# Side-chain swaps in an antibody Fv designed against RelE

The target was RelE, the mRNA-degrading endonuclease of the RelBE toxin-antitoxin system.

Target sequence: MSDAFELGTAPPARRAISERLPPDIAAAAVEFITGPLLANPHRVGKALTEELTGVYSARLATNWRILYEIDEINRVVIVLDIRHRSSAYRSR

Starting design: VH: QVQLVQSGAEVKKPGASVKVSCKASGYDLEASRIHWVRQAPGQGLEWMGWIKLEYGRTNYAQKVQGRVTMTADTSTSTAYMDLRSLRSDDTAVYYCARSVPLGGMDVWGQGTTVTVSS VL: DIVMTQTPLSLSVTPGQPASISCKSSQSLQHDDGMNFLYWYLQKPGQPPQLLIYEASNRFSGVPDRFSGSGSGTDFTLKISRVEAEDVGIYYCMQRMHTPDTFGQGTKVEIK

Backbone model:
Amino acid sequence: MSDAFELGTAPPARRAISERLPPDIAAAAVEFITGPLLANPHRVGKALTEELTGVYSARLATNWRILYEIDEINRVVIVLDIRHRSSAYRSR
Amino acid sequence: QVQLVQSGAEVKKPGASVKVSCKASGYDLEASRIHWVRQAPGQGLEWMGWIKLEYGRTNYAQKVQGRVTMTADTSTSTAYMDLRSLRSDDTAVYYCARSVPLGGMDVWGQGTTVTVSS
Amino acid sequence: DIVMTQTPLSLSVTPGQPASISCKSSQSLQHDDGMNFLYWYLQKPGQPPQLLIYEASNRFSGVPDRFSGSGSGTDFTLKISRVEAEDVGIYYCMQRMHTPDTFGQGTKVEIK
């Protein structure tokens, strides 16, 4: 019996999915977020930096990254942002 | 709009403690951290640590570890920094500042002057 | 601790002229993804610091486009294309790659 995480999203991630991302990337993001990410958030991404303890980055595609935080205490994965490796696609 | 408002100036003797408050308004608690940064008179900026308001996770600078406690009250959206065993070289303006992941400190409190004198 | 070294420490600029500030870190601030955890702040006289540039090259909201950041790894630069009177203050670089966050010494910018 797996102990699945609950999903949360931050405003930049919600805006990315609903507005900023190309439609095919938005669809891929939703599939990744609701499947592999929740199933094993520790394996699908890498810890971002030592200073940002609890924050991870996962590859969505060659040029796209999903940033998320794992709340171990409440068993929640919080998707923080979905961004192109170039800052030009950052949420506005 | 996010604002951070800090408690007023403090004058303390060596060996005492000080507790500075930082109240957030318009604050989205998700994914945010409150940093504490101090600045001694005529000096640069020194990071002390951060707290994540939702569940109180902290990350302290080694230099102040053991003397500092950062706490939060989510019901009032207030962060606290308690610095114990004060020394004269703790005299500084203490700032709180908000960051989101990967962002810098994009909202700063007005600063709280703490003077430690014998 | 990662040491952040700024040059120059002081800069007097004729209004309308460019200014350039260097920040060098003792270790790379670049993540495998190419992100650089380097930030620039301005502290105007009598005010708290304010964010100018995040992730080395991205202007924060409301920051005029005369400010630009560049660099990667250990070498970073802040440029002001045309210095104005409101740009007076102390500029700090900061890193968030490793605990503790560390600032450069600051660069004081004045108008002459």
């Amino acid at each position: 019996m797996s102990d699945a995480f609950e999903l949360g999203t931050a405003p930049p991630a919600r805006r990315a999915i609903s507005e900023r991302l190309p439609p095919d990337i938005a669809a891929a993001a939703v599939e990744f977020i609701t499947g592999p990410l929740l199933a094993n958030p520790h394996r699908v991404g890498k810890a971002l930096t030592e200073e940002l303890t609890g924050v991870y980055s996962a590859r969505l595609a060659t040029n796209w990254r999903i940033l998320y935080e794992i709340d171990e205490i409440n068993r929640v994965v919080i998707v923080l942002d979905i961004r192109h490796r170039s800052s030009a696609y950052r949420s506005r | 709009q996010v604002q951070l408002v800090q408690s007023g100036a403090e004058v303390k003797k060596p060996g005492a403690s000080v507790k500075v408050s930082c109240k957030a308004s318009g604050y989205d608690l998700e994914a945010s951290r409150i940093h504490w940064v101090r600045q001694a008179p005529g000096q640069g900026l020194e990071w002390m640590g951060w707290i994540k308001l939702e569940y109180g996770r902290t990350n302290y600078a080694q230099k102040v570890q053991g003397r500092v406690t950062m706490t939060a009250d989510t019901s009032t959206s207030t962060a606290y920094m308690d610095l114990r065993s004060l020394r004269s070289d703790d005299t500084a303006v203490y700032y709180c500042a908000r960051s989101v992941p990967l962002g810098g400190m994009d909202v700063w409190g007005q600063g709280t002057t703490v003077t430690v004198s014998s | 601790d990662i040491v952040m070294t700024q040059t120059p420490l002081s800069l007097s600029v004729t209004p309308g002229q460019p200014a350039s500030i260097s920040c060098k870190s003792s270790q790379s601030l670049q993540h495998d993804d190419g992100m650089n955890f380097l930030y620039w702040y301005l502290q105007k006289p009598g005010q708290p610091p304010q964010l100018l540039i995040y992730e080395a090259s991205n202007r924060f909201s409301g920051v005029p486009d005369r400010f630009s950041g560049s660099g990667s790894g250990t070498d970073f630069t802040l440029k002001i294309s045309r210095v104005e009177a409101e740009d007076v203050g102390i500029y700090y670089c900061m890193q968030r790659m490793h605990t503790p966050d560390t600032f450069g010494q600051g660069t004081k910018v004045e108008i002459k």

All structures and binding effects described here were predicted by computation, and none was measured in an experiment.

## The loops around target residues 48 to 53

The first step, light R96K (numbering is sequential along each chain), was predicted to be strongly deleterious. In the starting design, this CDR-L3 arginine formed a salt bridge with target E51 and lay against both E51 and L52. With lysine, the complex could not be modelled reliably. Because the positive charge was preserved, the site probably also depended on the reach and flat guanidinium group of arginine. The starting sequence remained the working design.

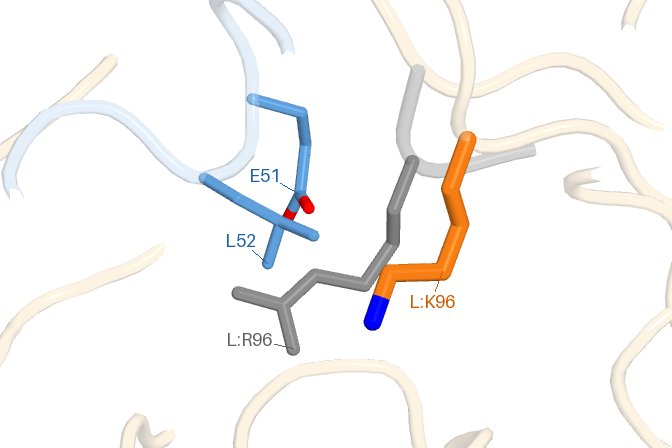
Light R96K is shown beside target E51 and L52, with the old side chain in gray, the new one in orange and target residues in blue. Dashes in these pictures mark polar contacts in a single prediction; the discussion ignores those that don't recur across predictions.

Heavy R33H, in CDR-H1, was far inferior by the score. The arginine had paired with target E69 and hydrogen-bonded to the backbone of target T53, whereas the variant had no dependable placement on RelE. Histidine is shorter and mostly uncharged at neutral pH, so it was probably unable to link the acid and the backbone in the same way.

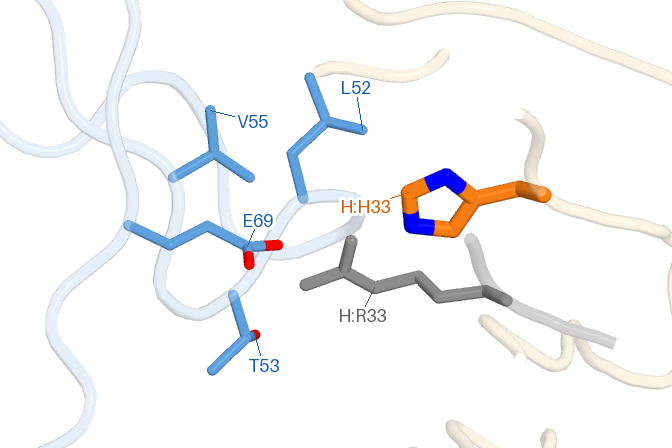
Heavy R33H is shown with target L52, T53, V55 and E69.

The next swap, light H31F in CDR-L1, was predicted to diminish binding sharply. The histidine had rested against target L48 and formed a hydrogen bond to its backbone. Phenylalanine offers a ring for packing but no polar atom for such a bond. That loss, or the larger ring, may have been responsible, although the variant's structure was too uncertain to tell.

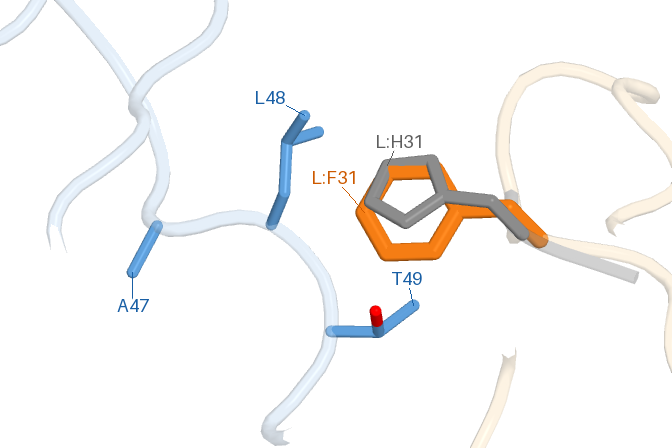
Light H31F is shown with target A47, L48 and T49.

For light F37L, also in CDR-L1, the predicted effect was strongly negative. The phenylalanine had covered a patch formed by target L48, T49 and L52, and no reliable complex emerged without it. Leucine is also hydrophobic, which suggested that this patch called for the breadth and flatness of an aromatic ring.

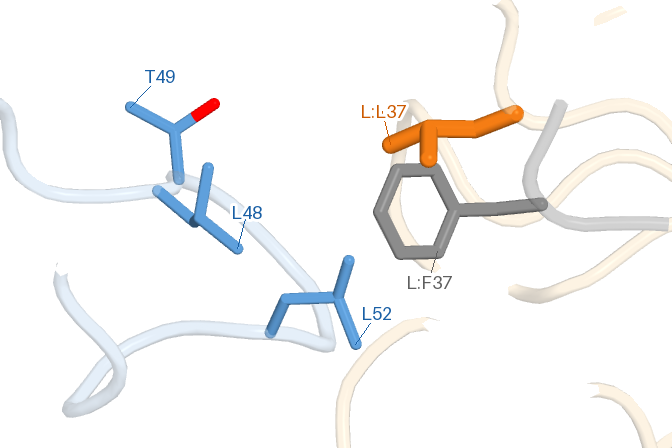
Light F37L is shown with target L48, T49 and L52.

Light H98Y, in CDR-L3, was predicted to be neutral. Histidine and tyrosine alike only grazed target E50 and E51, which may explain why the larger ring was tolerated. A hydrogen bond appeared between the backbones of neighbouring light M97 and target E51, but it brought no clear predicted advantage, and the swap was not kept.

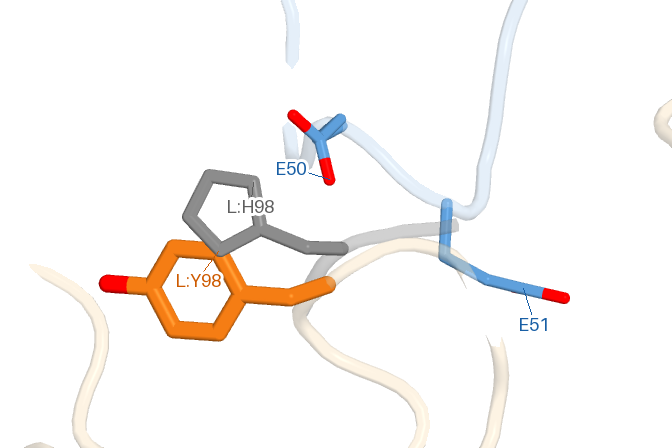
Light H98Y is shown with target E50 and E51.

One position earlier in that loop, light M97D had a large negative predicted effect. The methionine had made packing contact with target T49, and the aspartate variant could not be placed with confidence. A short, charged side chain would be a poor substitute for that packing. It would also add negative charge to a loop facing target E50 and E51, so repulsion may have contributed.

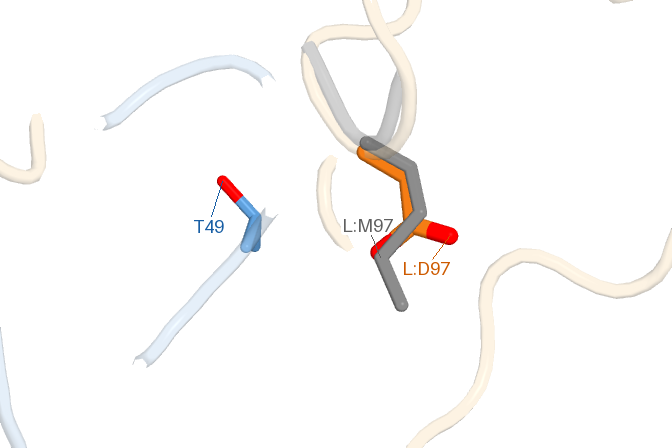
Light M97D, laid onto the pose of the working design, is shown with target T49.

## The light-chain framework

Light Y54K was predicted to diminish binding greatly. This framework tyrosine had no consistent contact with the target, and the lysine variant gave no trustworthy complex, so the contacts did not explain the result.

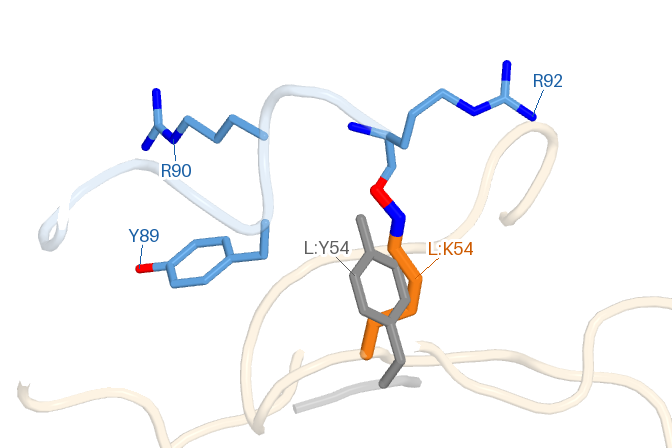
Light Y54K is shown with target Y89, R90 and R92.

The opposite charge at the same position, light Y54D, was also far inferior by the score and likewise left the binding mode unresolved. Since both charges fared badly, simple repulsion from target arginines such as R90 and R92 could not account for the pair. The tyrosine may instead have supported the neighbouring binding loops, though this was only an inference. The working design was still the starting sequence.

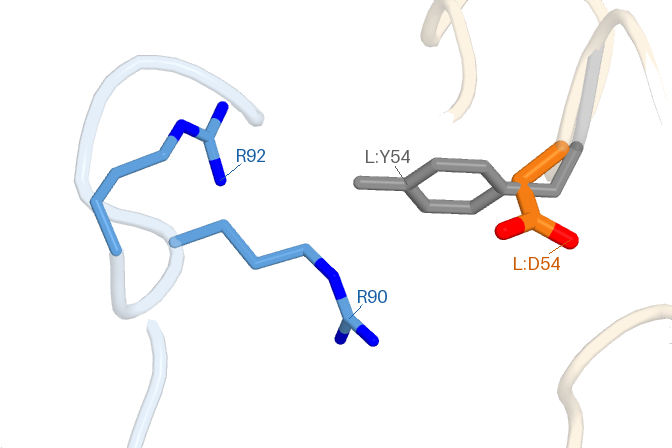
Light Y54D, laid onto the pose of the working design, is shown with target R90 and R92.

## The heavy-chain H2 and H3 loops

Heavy Y55N, in CDR-H2, was predicted to boost binding. The tyrosine had simply leaned on target D71. Asparagine retained that contact, added a hydrogen bond to D71 and also met target I73. Its compact amide can donate a hydrogen bond to a carboxylate at close range, and it appeared to suit this spot better than a bulky ring. The swap was carried into the working design.

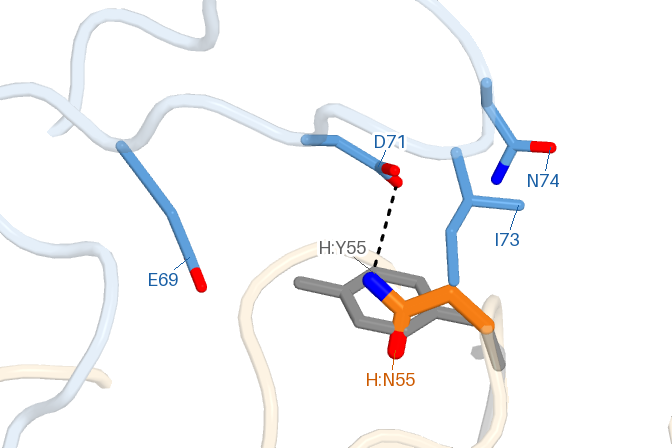
Heavy Y55N is shown with target E69, D71, I73 and N74.

Against this new working design, heavy L102I in CDR-H3 left the score essentially unchanged. The leucine sat against target L48 and L67, and isoleucine engaged the same residues. This hydrophobic surface seemed to accept either branching pattern in a side chain of the same size. Leucine was retained.

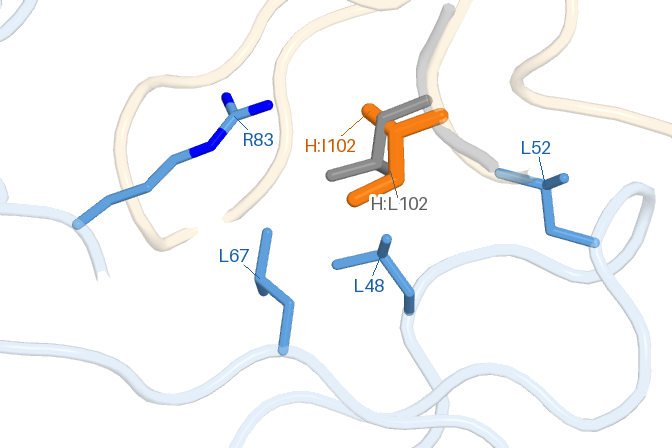
Heavy L102I is shown with target L48, L52, L67 and R83.

## Light-chain contacts near target E50

The following step, light T99S in CDR-L3, was predicted to be deleterious. Serine behaved locally like threonine, touching target E50 and hydrogen-bonding to it through the binder's backbone. The differences lay elsewhere. Light D33 lost a hydrogen bond to target S57 and light F37 lost contact with target L52, while heavy L102 gained contact with target R83. Removing the threonine methyl group may have let the interface shift into a less favorable fit.

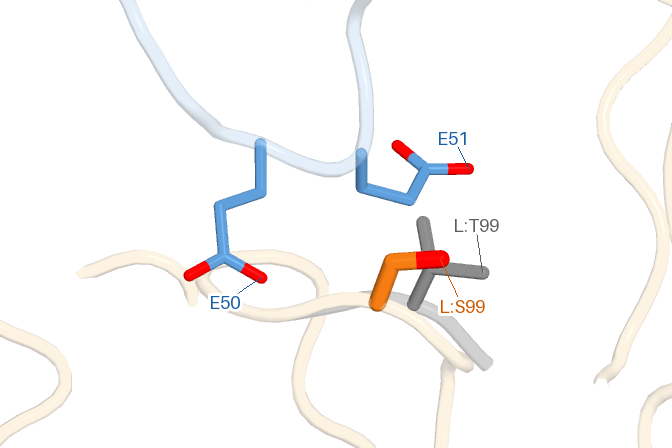
Light T99S is shown with target E50 and E51.

A larger residue at that position, light T99Y, was far inferior by the score. The threonine's contacts with target E50 gave way to a complex too uncertain to interpret. Tyrosine may have been too bulky for a position whose backbone lay so close to the target. Together with the serine result, this suggested a preference for the size and branched shape of threonine, which stayed in place.

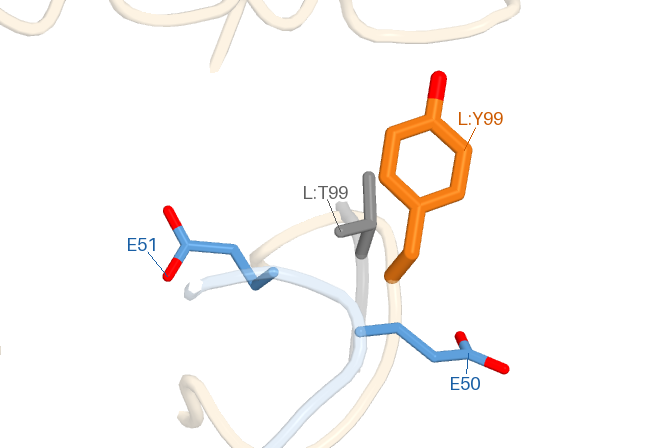
Light T99Y is shown with target E50 and E51.

Light F37L was then tried in the presence of heavy Y55N, and it was again predicted to be strongly deleterious. The phenylalanine still spanned target L48, T49 and L52 in the working design, and the leucine variant again lacked a reliable binding mode. The added contacts in CDR-H2 had apparently not reduced the dependence on this ring.

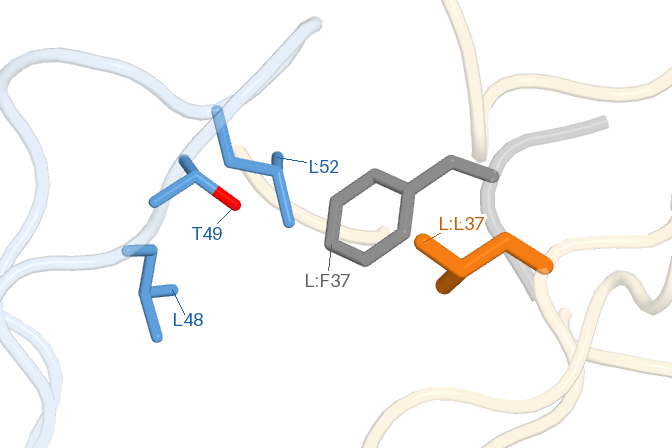
Light F37L is shown with target L48, T49 and L52.

## The surface toward the target's C-terminus

For heavy P101E, in CDR-H3, the predicted effect was large and negative. Both proline and glutamate lay against target L80, so the contacts alone did not explain the difference. Placing a carboxylate against a hydrophobic residue carries a desolvation cost, and nearby target E69 could have repelled it. The loop may also have needed the rigidity of proline, which the working design kept.

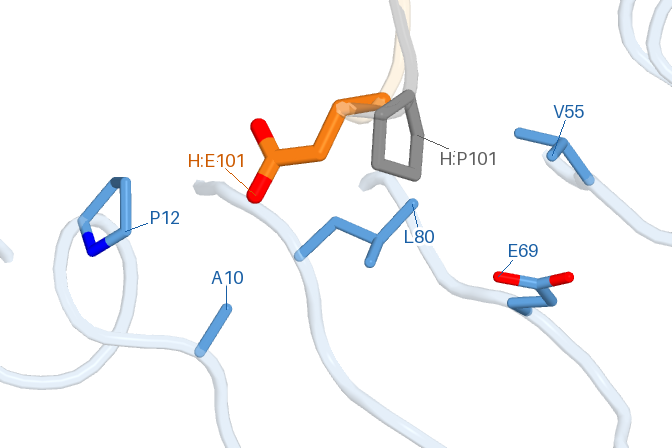
Heavy P101E is shown with target A10, P12, V55, E69 and L80.

Light G34D, in CDR-L1, was predicted to be beneficial. The glycine had made no lasting contact with RelE. Aspartate hydrogen-bonded to both the backbone and the side chain of target S87, and its own backbone formed a hydrogen bond with target R90. Next to it, light D33 gained packing against target R85. A short carboxylate is a good hydrogen-bond acceptor, and it probably suited this helical segment all the more because the surroundings were rich in arginine. The swap joined the working design.

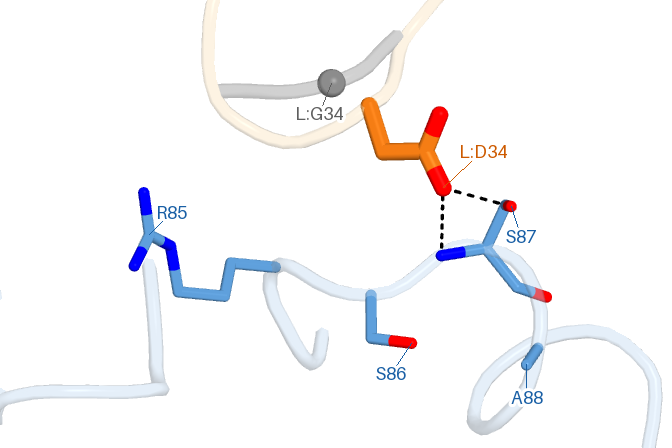
Light G34D is shown with target R85, S86, S87 and A88.

## The interface as a whole

The best design overall carried heavy Y55N/light G34D. It was far superior to the starting design by the score, and its interface was predicted with moderate confidence.

Final design: VH: QVQLVQSGAEVKKPGASVKVSCKASGYDLEASRIHWVRQAPGQGLEWMGWIKLENGRTNYAQKVQGRVTMTADTSTSTAYMDLRSLRSDDTAVYYCARSVPLGGMDVWGQGTTVTVSS VL: DIVMTQTPLSLSVTPGQPASISCKSSQSLQHDDDMNFLYWYLQKPGQPPQLLIYEASNRFSGVPDRFSGSGSGTDFTLKISRVEAEDVGIYYCMQRMHTPDTFGQGTKVEIK

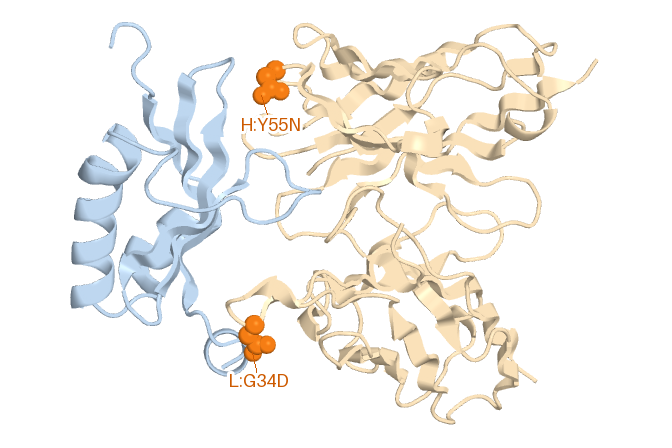
The final complex is shown with RelE in pale blue, the binder in pale orange and the side chains introduced by heavy Y55N/light G34D as orange spheres.

The predictions favored a binder centred on the target loop from L48 to T53. Its nonpolar portion was best served by an aromatic ring at light 37, a ring able to hydrogen-bond at light 31, methionine at light 97 and a branched aliphatic residue, either leucine or isoleucine, at heavy 102. Threonine was preferred at light 99 beside target E50, and proline at heavy 101 against target L80. Arginine was favored at light 96 for target E51 and at heavy 33 for target E69. Heavy W50 and N59 also hydrogen-bonded to target E51, and heavy K52 paired with target E69, although those positions were not varied.

Around this core, the predicted gains came from short polar side chains that added hydrogen bonds: asparagine at heavy 55 for target D71, and aspartate at light 34 for target S87. Acidic residues also faced the basic part of RelE in the final model, where light D33 formed salt bridges with target R65 and R85, and light E55 with target R83.

The predictions disfavored even conservative-looking swaps at several core positions, namely lysine at light 96, leucine at light 37 and serine at light 99. They also argued against histidine at heavy 33, phenylalanine at light 31, a bulky ring at light 99, an acid at light 97 or heavy 101, and either charge in place of the framework tyrosine at light 54.